An arginine on a helix, flanked by a leucine and a nearby glutamate, marked this site on a dinitrogenase iron-molybdenum cofactor biosynthesis domain-containing protein from the Asgard group. The binder was a 115-residue nanobody, numbered sequentially along its chain. All structures and binding outcomes were computed, and none was measured.

Target sequence: MKVAIPVSSKIDNPTMFNRFGRAKYFCIIETEDETAVFLDNPAVDARGGAGLRAVEFLVENGVQSVIVPQLGPNADRALRAANVSIFQGEQLPVKDLISKLKNEDLRKI

Starting nanobody: QVQLQESGGGLVQAGGSLRLSCAVSGITVSTKGMYWYRQAPGKQRELVAIIFVGDKTFYADSAKGRFTISRDNTKNTVYLQMDNLKPEDTAVYYCNAKLGSAEYWGQGTQVTVSS

Predicted starting complex, target first:
Amino acid sequence: MKVAIPVSSKIDNPTMFNRFGRAKYFCIIETEDETAVFLDNPAVDARGGAGLRAVEFLVENGVQSVIVPQLGPNADRALRAANVSIFQGEQLPVKDLISKLKNEDLRKI
Amino acid sequence: QVQLQESGGGLVQAGGSLRLSCAVSGITVSTKGMYWYRQAPGKQRELVAIIFVGDKTFYADSAKGRFTISRDNTKNTVYLQMDNLKPEDTAVYYCNAKLGSAEYWGQGTQVTVSS
Repeated sequence: MKVAIPVSSKIDNPTMFNRFGRAKYFCIIETEDETAVFLDNPAVDARGGAGLRAVEFLVENGVQSVIVPQLGPNADRALRAANVSIFQGEQLPVKDLISKLKNEDLRKI
Repeated sequence: QVQLQESGGGLVQAGGSLRLSCAVSGITVSTKGMYWYRQAPGKQRELVAIIFVGDKTFYADSAKGRFTISRDNTKNTVYLQMDNLKPEDTAVYYCNAKLGSAEYWGQGTQVTVSS
């Protein structure tokens, strides 16, 4: 399952960023083998609609679930409309968040 | 080279329907999210609808329940079916695709809804 987490750097095991649509990068993790790639978020500099653009970008890249901070109402609606599962994250390292997801320790929103 | 060309606009009575088409070349519409925007005179351009990869859709509040975005992958074409049109739907309608940070726009098609 492909999971996206917003991050601000491409370091090993970065901490989740506190904004969804304005994150510099998304860390895309395959939960089966925990392989990860970083994608530049094209929405980071959008003048408006960053949340919608970010959702569209993640769907284009085959993302099935997100672990996210607080969402604006348009990003929330768009993720649900696109059938992307939404999990409430915390500002923790991505590996910890993936471990919590696998253990069903994250709140599904 | 990405090109988008809208068609199907025109004059229609309030309560009527129109179907807009966006012929696309240079990208495959099934592999990208595709957008419709509109711009009324004196107003900012606004989102109308998105069709995501996998054909899920998102609508602005002004379009919900009246407009339907769709695509035909064999014709590489995106559509906007507009039903129960109102004078406030009068605008130039634009098809849009985003590739990374780049954006591609058509020239637009005029929709005029008379009361």

## Mutant 1

The edits were K to F at position 98 and E to D at position 103, both in CDR3. K98 had rested against target R53, while E103 had no stable contact. Predicted binding paralleled that of the starting design, which was retained.

F98 reached target P42 and A43 as well as R53, and D103 formed a salt bridge with R53. Binder G100 lost its backbone hydrogen bond to that arginine, so gains and losses may have cancelled.

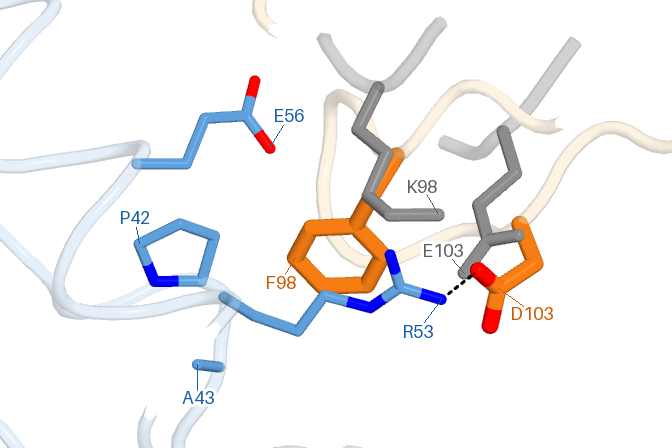
Positions 98 (K to F) and 103 (E to D) with target P42, A43 and R53; old side chains are gray, new ones orange and target residues blue. Here and below, any dashes link polar atoms that lie close in one sampled model; the discussion ignores those that don't recur across predictions.

## Mutant 2

This mutant combined Y to R at position 35 with F to Q at position 58. In CDR1, Y35 had packed against and hydrogen-bonded to target E56; in CDR2, F58 had covered target L52, R77 and A78. The mutant was expected to bind far less avidly than the starting design.

No reliable pose emerged. Arginine could in principle pair with E56, but losing both aromatic rings probably cost too much packing.

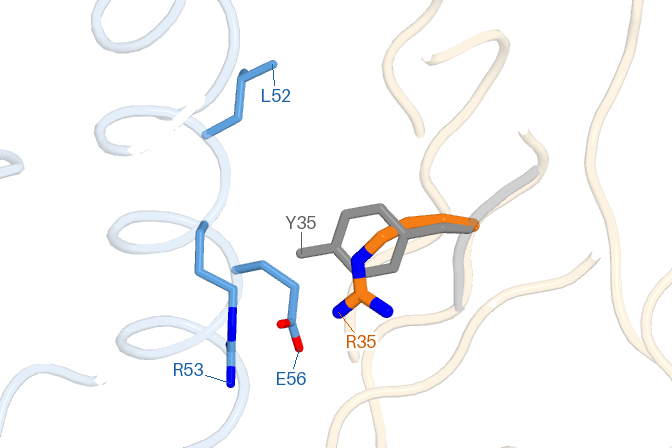
Y to R at position 35, overlaid on the earlier pose, with target L52, R53 and E56.

## Mutant 3

The edits were Y to K at position 35 and S to E at position 101. Y35 had engaged target E56, and S101 in CDR3 had grazed target P42. Predicted affinity sank far below that of the starting design.

The binder could not be placed confidently. Both positively charged replacements of Y35 had now fared poorly, suggesting that charge could not substitute for tyrosine's shape, although each came with another edit.

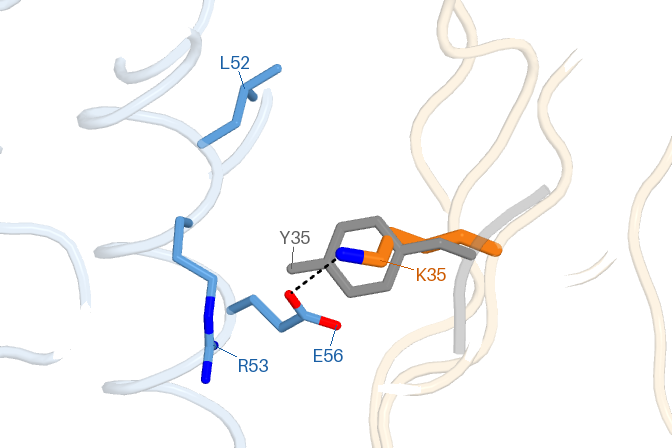
Y to K at position 35, with target L52, R53 and E56.

## Mutant 4

CDR2 received F to T at position 52 and F to L at position 58. Binder F52 had lain across target V55, E56, V59 and A82, and F58 against target L52, R77 and A78. In predicted binding, the mutant fell far short of the starting design.

Its pose was uncertain. Small, polar threonine would cover the valines poorly, a plausible cause that could not be separated from the second edit.

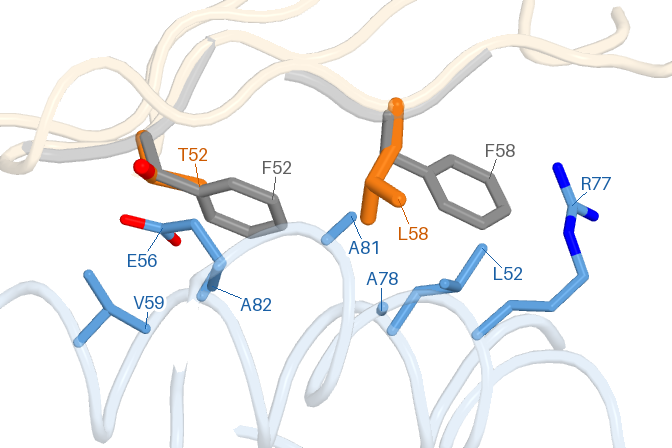
Positions 52 (F to T) and 58 (F to L), overlaid on the earlier pose, with target L52, E56, V59, R77 and A82.

## Mutant 5

The edits were V to L at position 53 and K to F at position 56, both in CDR2. Binder V53 had touched target E60, and K56 had lain along target A81 and A82. The model indicated far less avid binding than for the starting design.

No dependable complex was obtained. Both replacements were bulkier and may have fitted poorly against the helices.

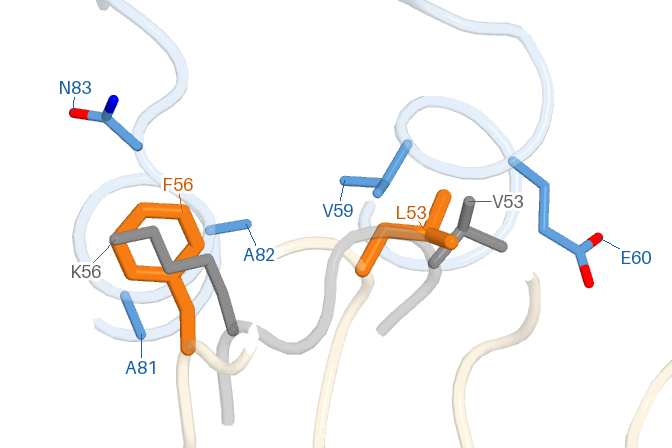
Positions 53 (V to L) and 56 (K to F), with target V59, E60, A81 and A82.

## Mutant 6

This mutant paired K to F at position 56 with F to Y at position 58. K56 had contacted target A81 and A82, and F58 target L52, R77 and A78. Computed affinity dropped far below that of the starting design.

The binding geometry was unresolved. A ring in place of flexible lysine, or an added hydroxyl beside nonpolar target residues, could have been responsible.

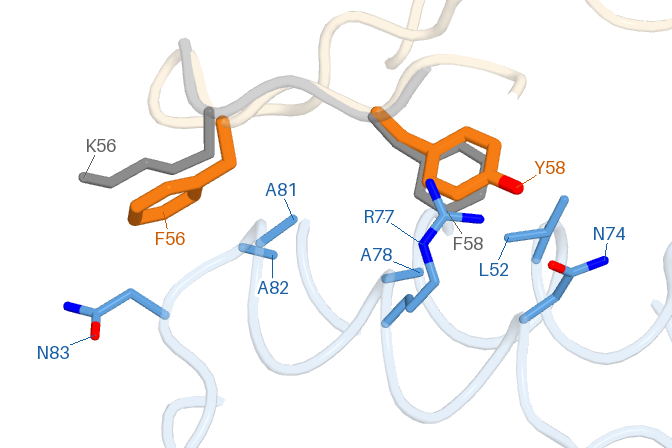
Positions 56 (K to F) and 58 (F to Y), overlaid on the earlier pose, with target L52, R77, A78, A81 and A82.

## Mutant 7

The edits were K to V at position 56 and F to G at position 58. The old side chains had together covered target L52, R77, A78, A81 and A82. The mutant greatly underperformed the starting design in predicted binding.

No credible pose was found. Glycine removed a side chain outright and valine shortened another, probably leaving this patch uncovered.

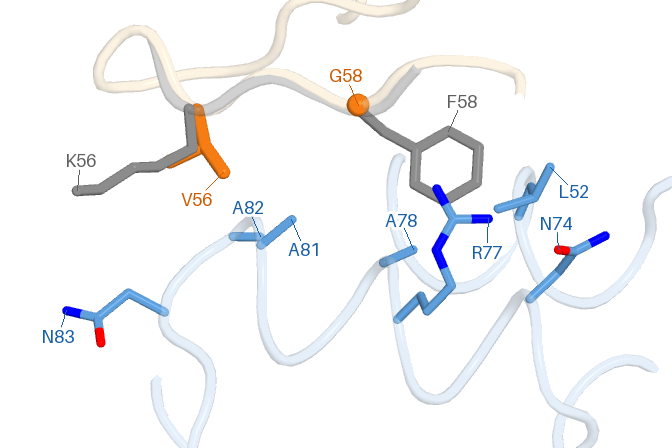
Positions 56 (K to V) and 58 (F to G), overlaid on the earlier pose, with target L52, R77, A78, A81 and A82.

## Mutant 8

This mutant combined T to A at position 57 with E to D at position 103. T57 in CDR2 had only brushed target A81, and E103 had no lasting partner. It was expected to bind far more avidly than the starting design, and both edits were carried forward.

A57 still only brushed A81, and D103 made no stable contact, so the contacts did not explain the gain. An effect on loop conformation was possible, but neither edit was tested alone.

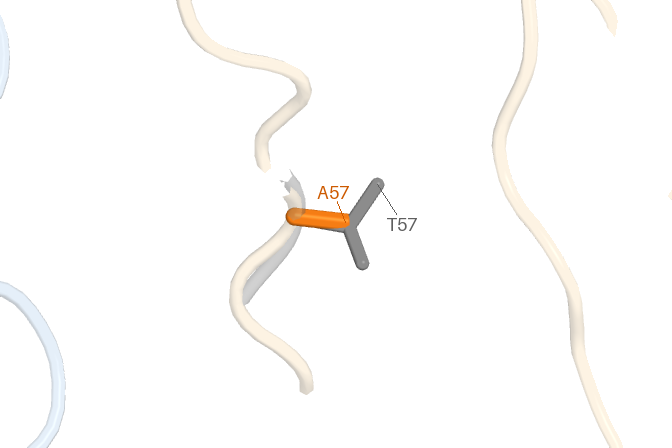
T to A at position 57, with no target residue near enough to be drawn.

## Mutant 9

The edits were K to R at position 32 and I to K at position 50. K32 in CDR1 had formed a salt bridge with target E60, and I50 in CDR2 had lightly touched target L52 and E56. Predicted affinity fell far below that of the best design so far, mutant 8.

The model gave no trustworthy pose. Arginine preserved the charge at position 32, so burying a lysine beside target L52 seemed the likelier problem.

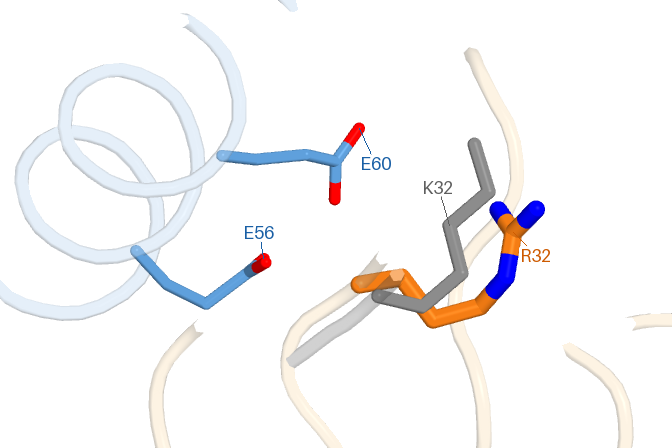
K to R at position 32, overlaid on the earlier pose, with target E56 and E60.

## Mutant 10

The edits were Y to F at position 35 and F to Y at position 58. Y35 had hydrogen-bonded to target E56, and F58 had packed against target L52, R77 and A78. Modelled binding lagged far behind that of mutant 8.

Placement of the binder was unreliable. The edits removed a hydroxyl that could bond to glutamate and added one at a largely nonpolar patch; either might have mattered.

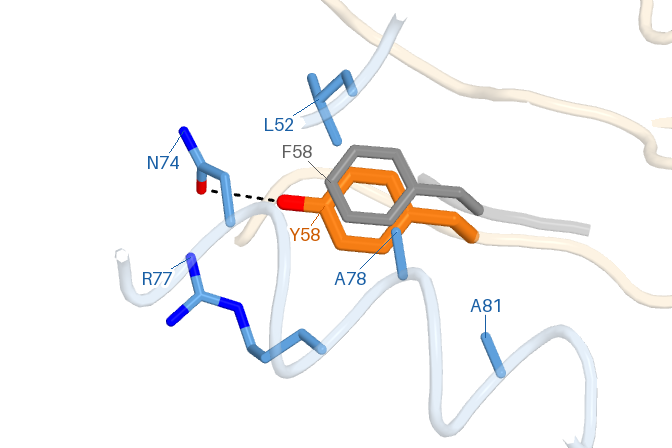
F to Y at position 58, with target L52, R77, A78 and A81.

## Mutant 11

This mutant paired F to L at position 58 with K to F at position 98. F58 had contacted target L52, R77 and A78, and K98 target R53. It was predicted to bind more avidly than mutant 8 and became the best design so far.

L58 lay against target R77, A78 and A81, while F98 covered target P42, A43 and R53. Binder Y35 gained packing with target L52 and a hydrogen bond to R53, and binder K32 gained a salt bridge with target E56, although binder G100 lost its bond to R53.

The ring at position 98 plausibly suited proline and the flat face of arginine better than a like-charged lysine had. However, both edits had appeared earlier in other combinations without benefit, so neither could be credited alone.

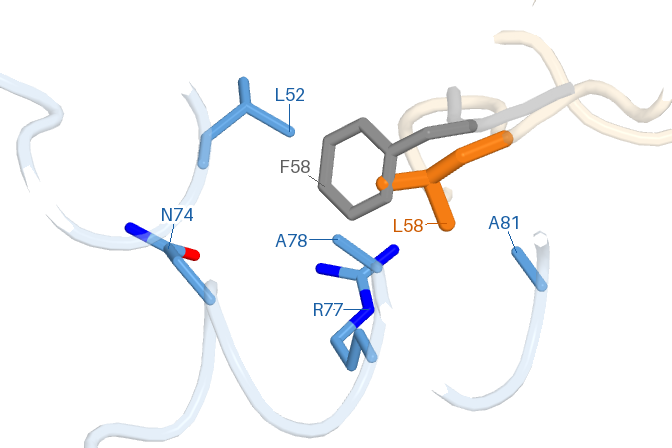
F to L at position 58, with target L52, R77, A78 and A81.

## Mutant 12

The edits were L to I at position 58 and F to W at position 98. L58 had contacted target R77, A78 and A81, and F98 target P42, A43 and R53. Computed affinity sank far below that of mutant 11.

No convincing pose remained. Isoleucine branches closer to the backbone and tryptophan is larger, so either could have disturbed a close fit.

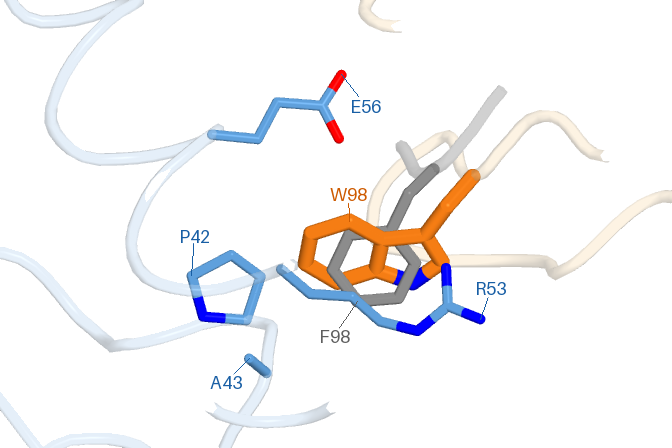
F to W at position 98, with target P42, A43 and R53.

## Mutant 13

This mutant combined L to I at position 58 with F to Y at position 98. L58 had rested on target R77, A78 and A81, and F98 on target P42, A43 and R53. Its predicted binding greatly underperformed that of mutant 11.

The complex was again poorly defined. The shared isoleucine was a possible cause, though the changed ring could also have contributed.

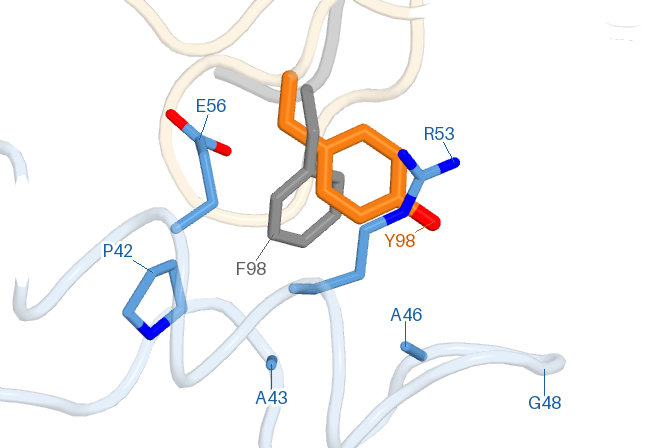
F to Y at position 98, overlaid on the earlier pose, with target P42, A43 and R53.

## Mutant 14

The edits were G to K at position 33 and A to H at position 57. The backbone of G33 in CDR1 had hydrogen-bonded to target E56, and A57 had grazed target A81. Binding was expected to be far less avid than for mutant 11.

The model found no reliable arrangement. A long side chain at position 33 may have blocked the close backbone approach to the helix, and histidine added bulk of its own.

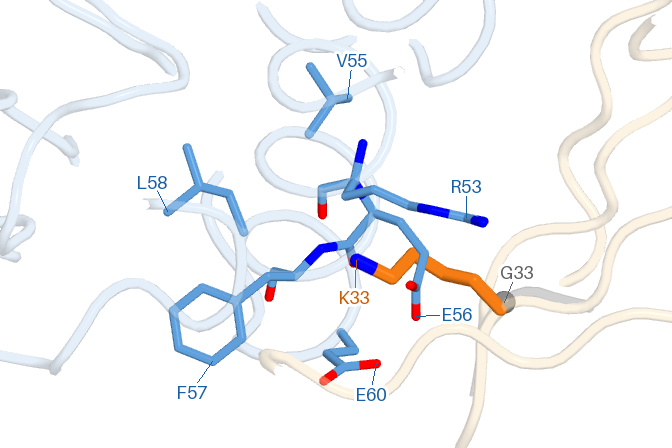
G to K at position 33, overlaid on the earlier pose, with target R53, E56 and E60.

## Mutant 15

The edits were K to R at position 56 and D to K at position 103. In mutant 11, K56 had touched target A82, and D103 had formed a salt bridge with target R53. Predicted affinity stayed about level, and mutant 11 was retained.

R56 extended across target A81, A82 and N83, while K103 had no stable partner. Binder Y35 lost contact with target R53 and binder K32 its bridge to target E56, but binder G100 regained its bond to R53. Either the D103 salt bridge contributed little or the new contacts compensated.

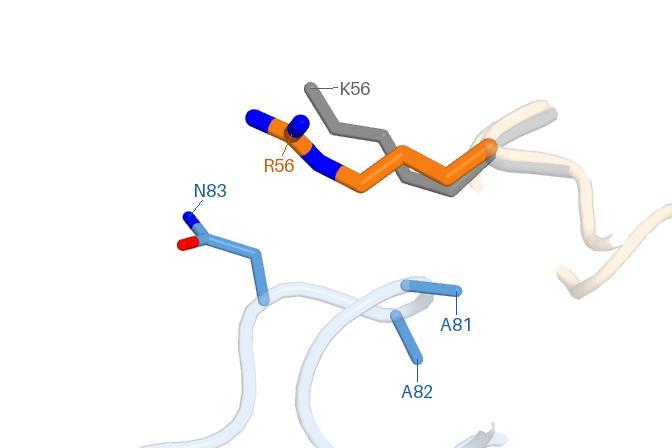
K to R at position 56, with target A81, A82 and N83.

## Mutant 16

The edits were L to Y at position 58 and F to Y at position 98. L58 had packed against target R77, A78 and A81, and F98 against target P42, A43 and R53. Predicted binding fell far short of that of mutant 11.

Y58 kept leucine's partners and added a hydrogen bond to R77, but Y98 touched only R53. Binder Y35 and L47 both lost contact with target L52, and Y35 lost its hydrogen bond to R53. The lost nonpolar packing probably outweighed the new bond.

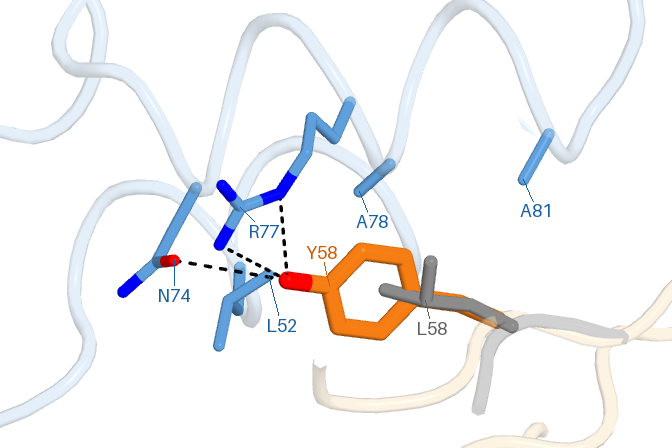
L to Y at position 58, with target L52, R77, A78 and A81.

## Final design and target preferences

Mutant 11 was the best design overall, with a confidently modelled interface and far stronger predicted binding than the start. It carried T to A at position 57, F to L at position 58, K to F at position 98 and E to D at position 103.

Final nanobody: QVQLQESGGGLVQAGGSLRLSCAVSGITVSTKGMYWYRQAPGKQRELVAIIFVGDKALYADSAKGRFTISRDNTKNTVYLQMDNLKPEDTAVYYCNAFLGSADYWGQGTQVTVSS

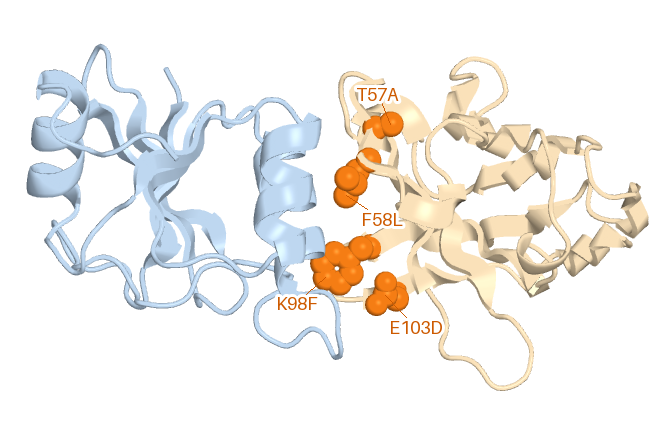
The final complex, with the target pale blue, the binder pale orange and side chains that differ from the start as orange spheres.

The predictions favored close nonpolar packing around a few polar anchors. Binder Y35 was central, packing on target L52 and hydrogen-bonding to target R53 and E56. Binder K32 supplied a positive charge for target E56 and E60, while G33 brought its backbone up to E56. Binder F52 covered target V55, V59, A78 and A82, and framework D61 paired with target R77.

The favored combination placed leucine at binder position 58 against target R77, A78 and A81, and phenylalanine at position 98 over target P42, A43 and R53. Alanine at position 57 with aspartate at position 103 gave the largest predicted gain, for unclear reasons. A long, positive side chain suited position 56.

The predictions disfavored mutants that replaced Y35, shrank F52, enlarged G33 or put a charge at position 50. The same held for phenylalanine or valine at position 56, tyrosine, isoleucine, glutamine or glycine at position 58, and tyrosine or tryptophan at position 98. Because every edit had a partner, these cautions applied most firmly to the combinations tested.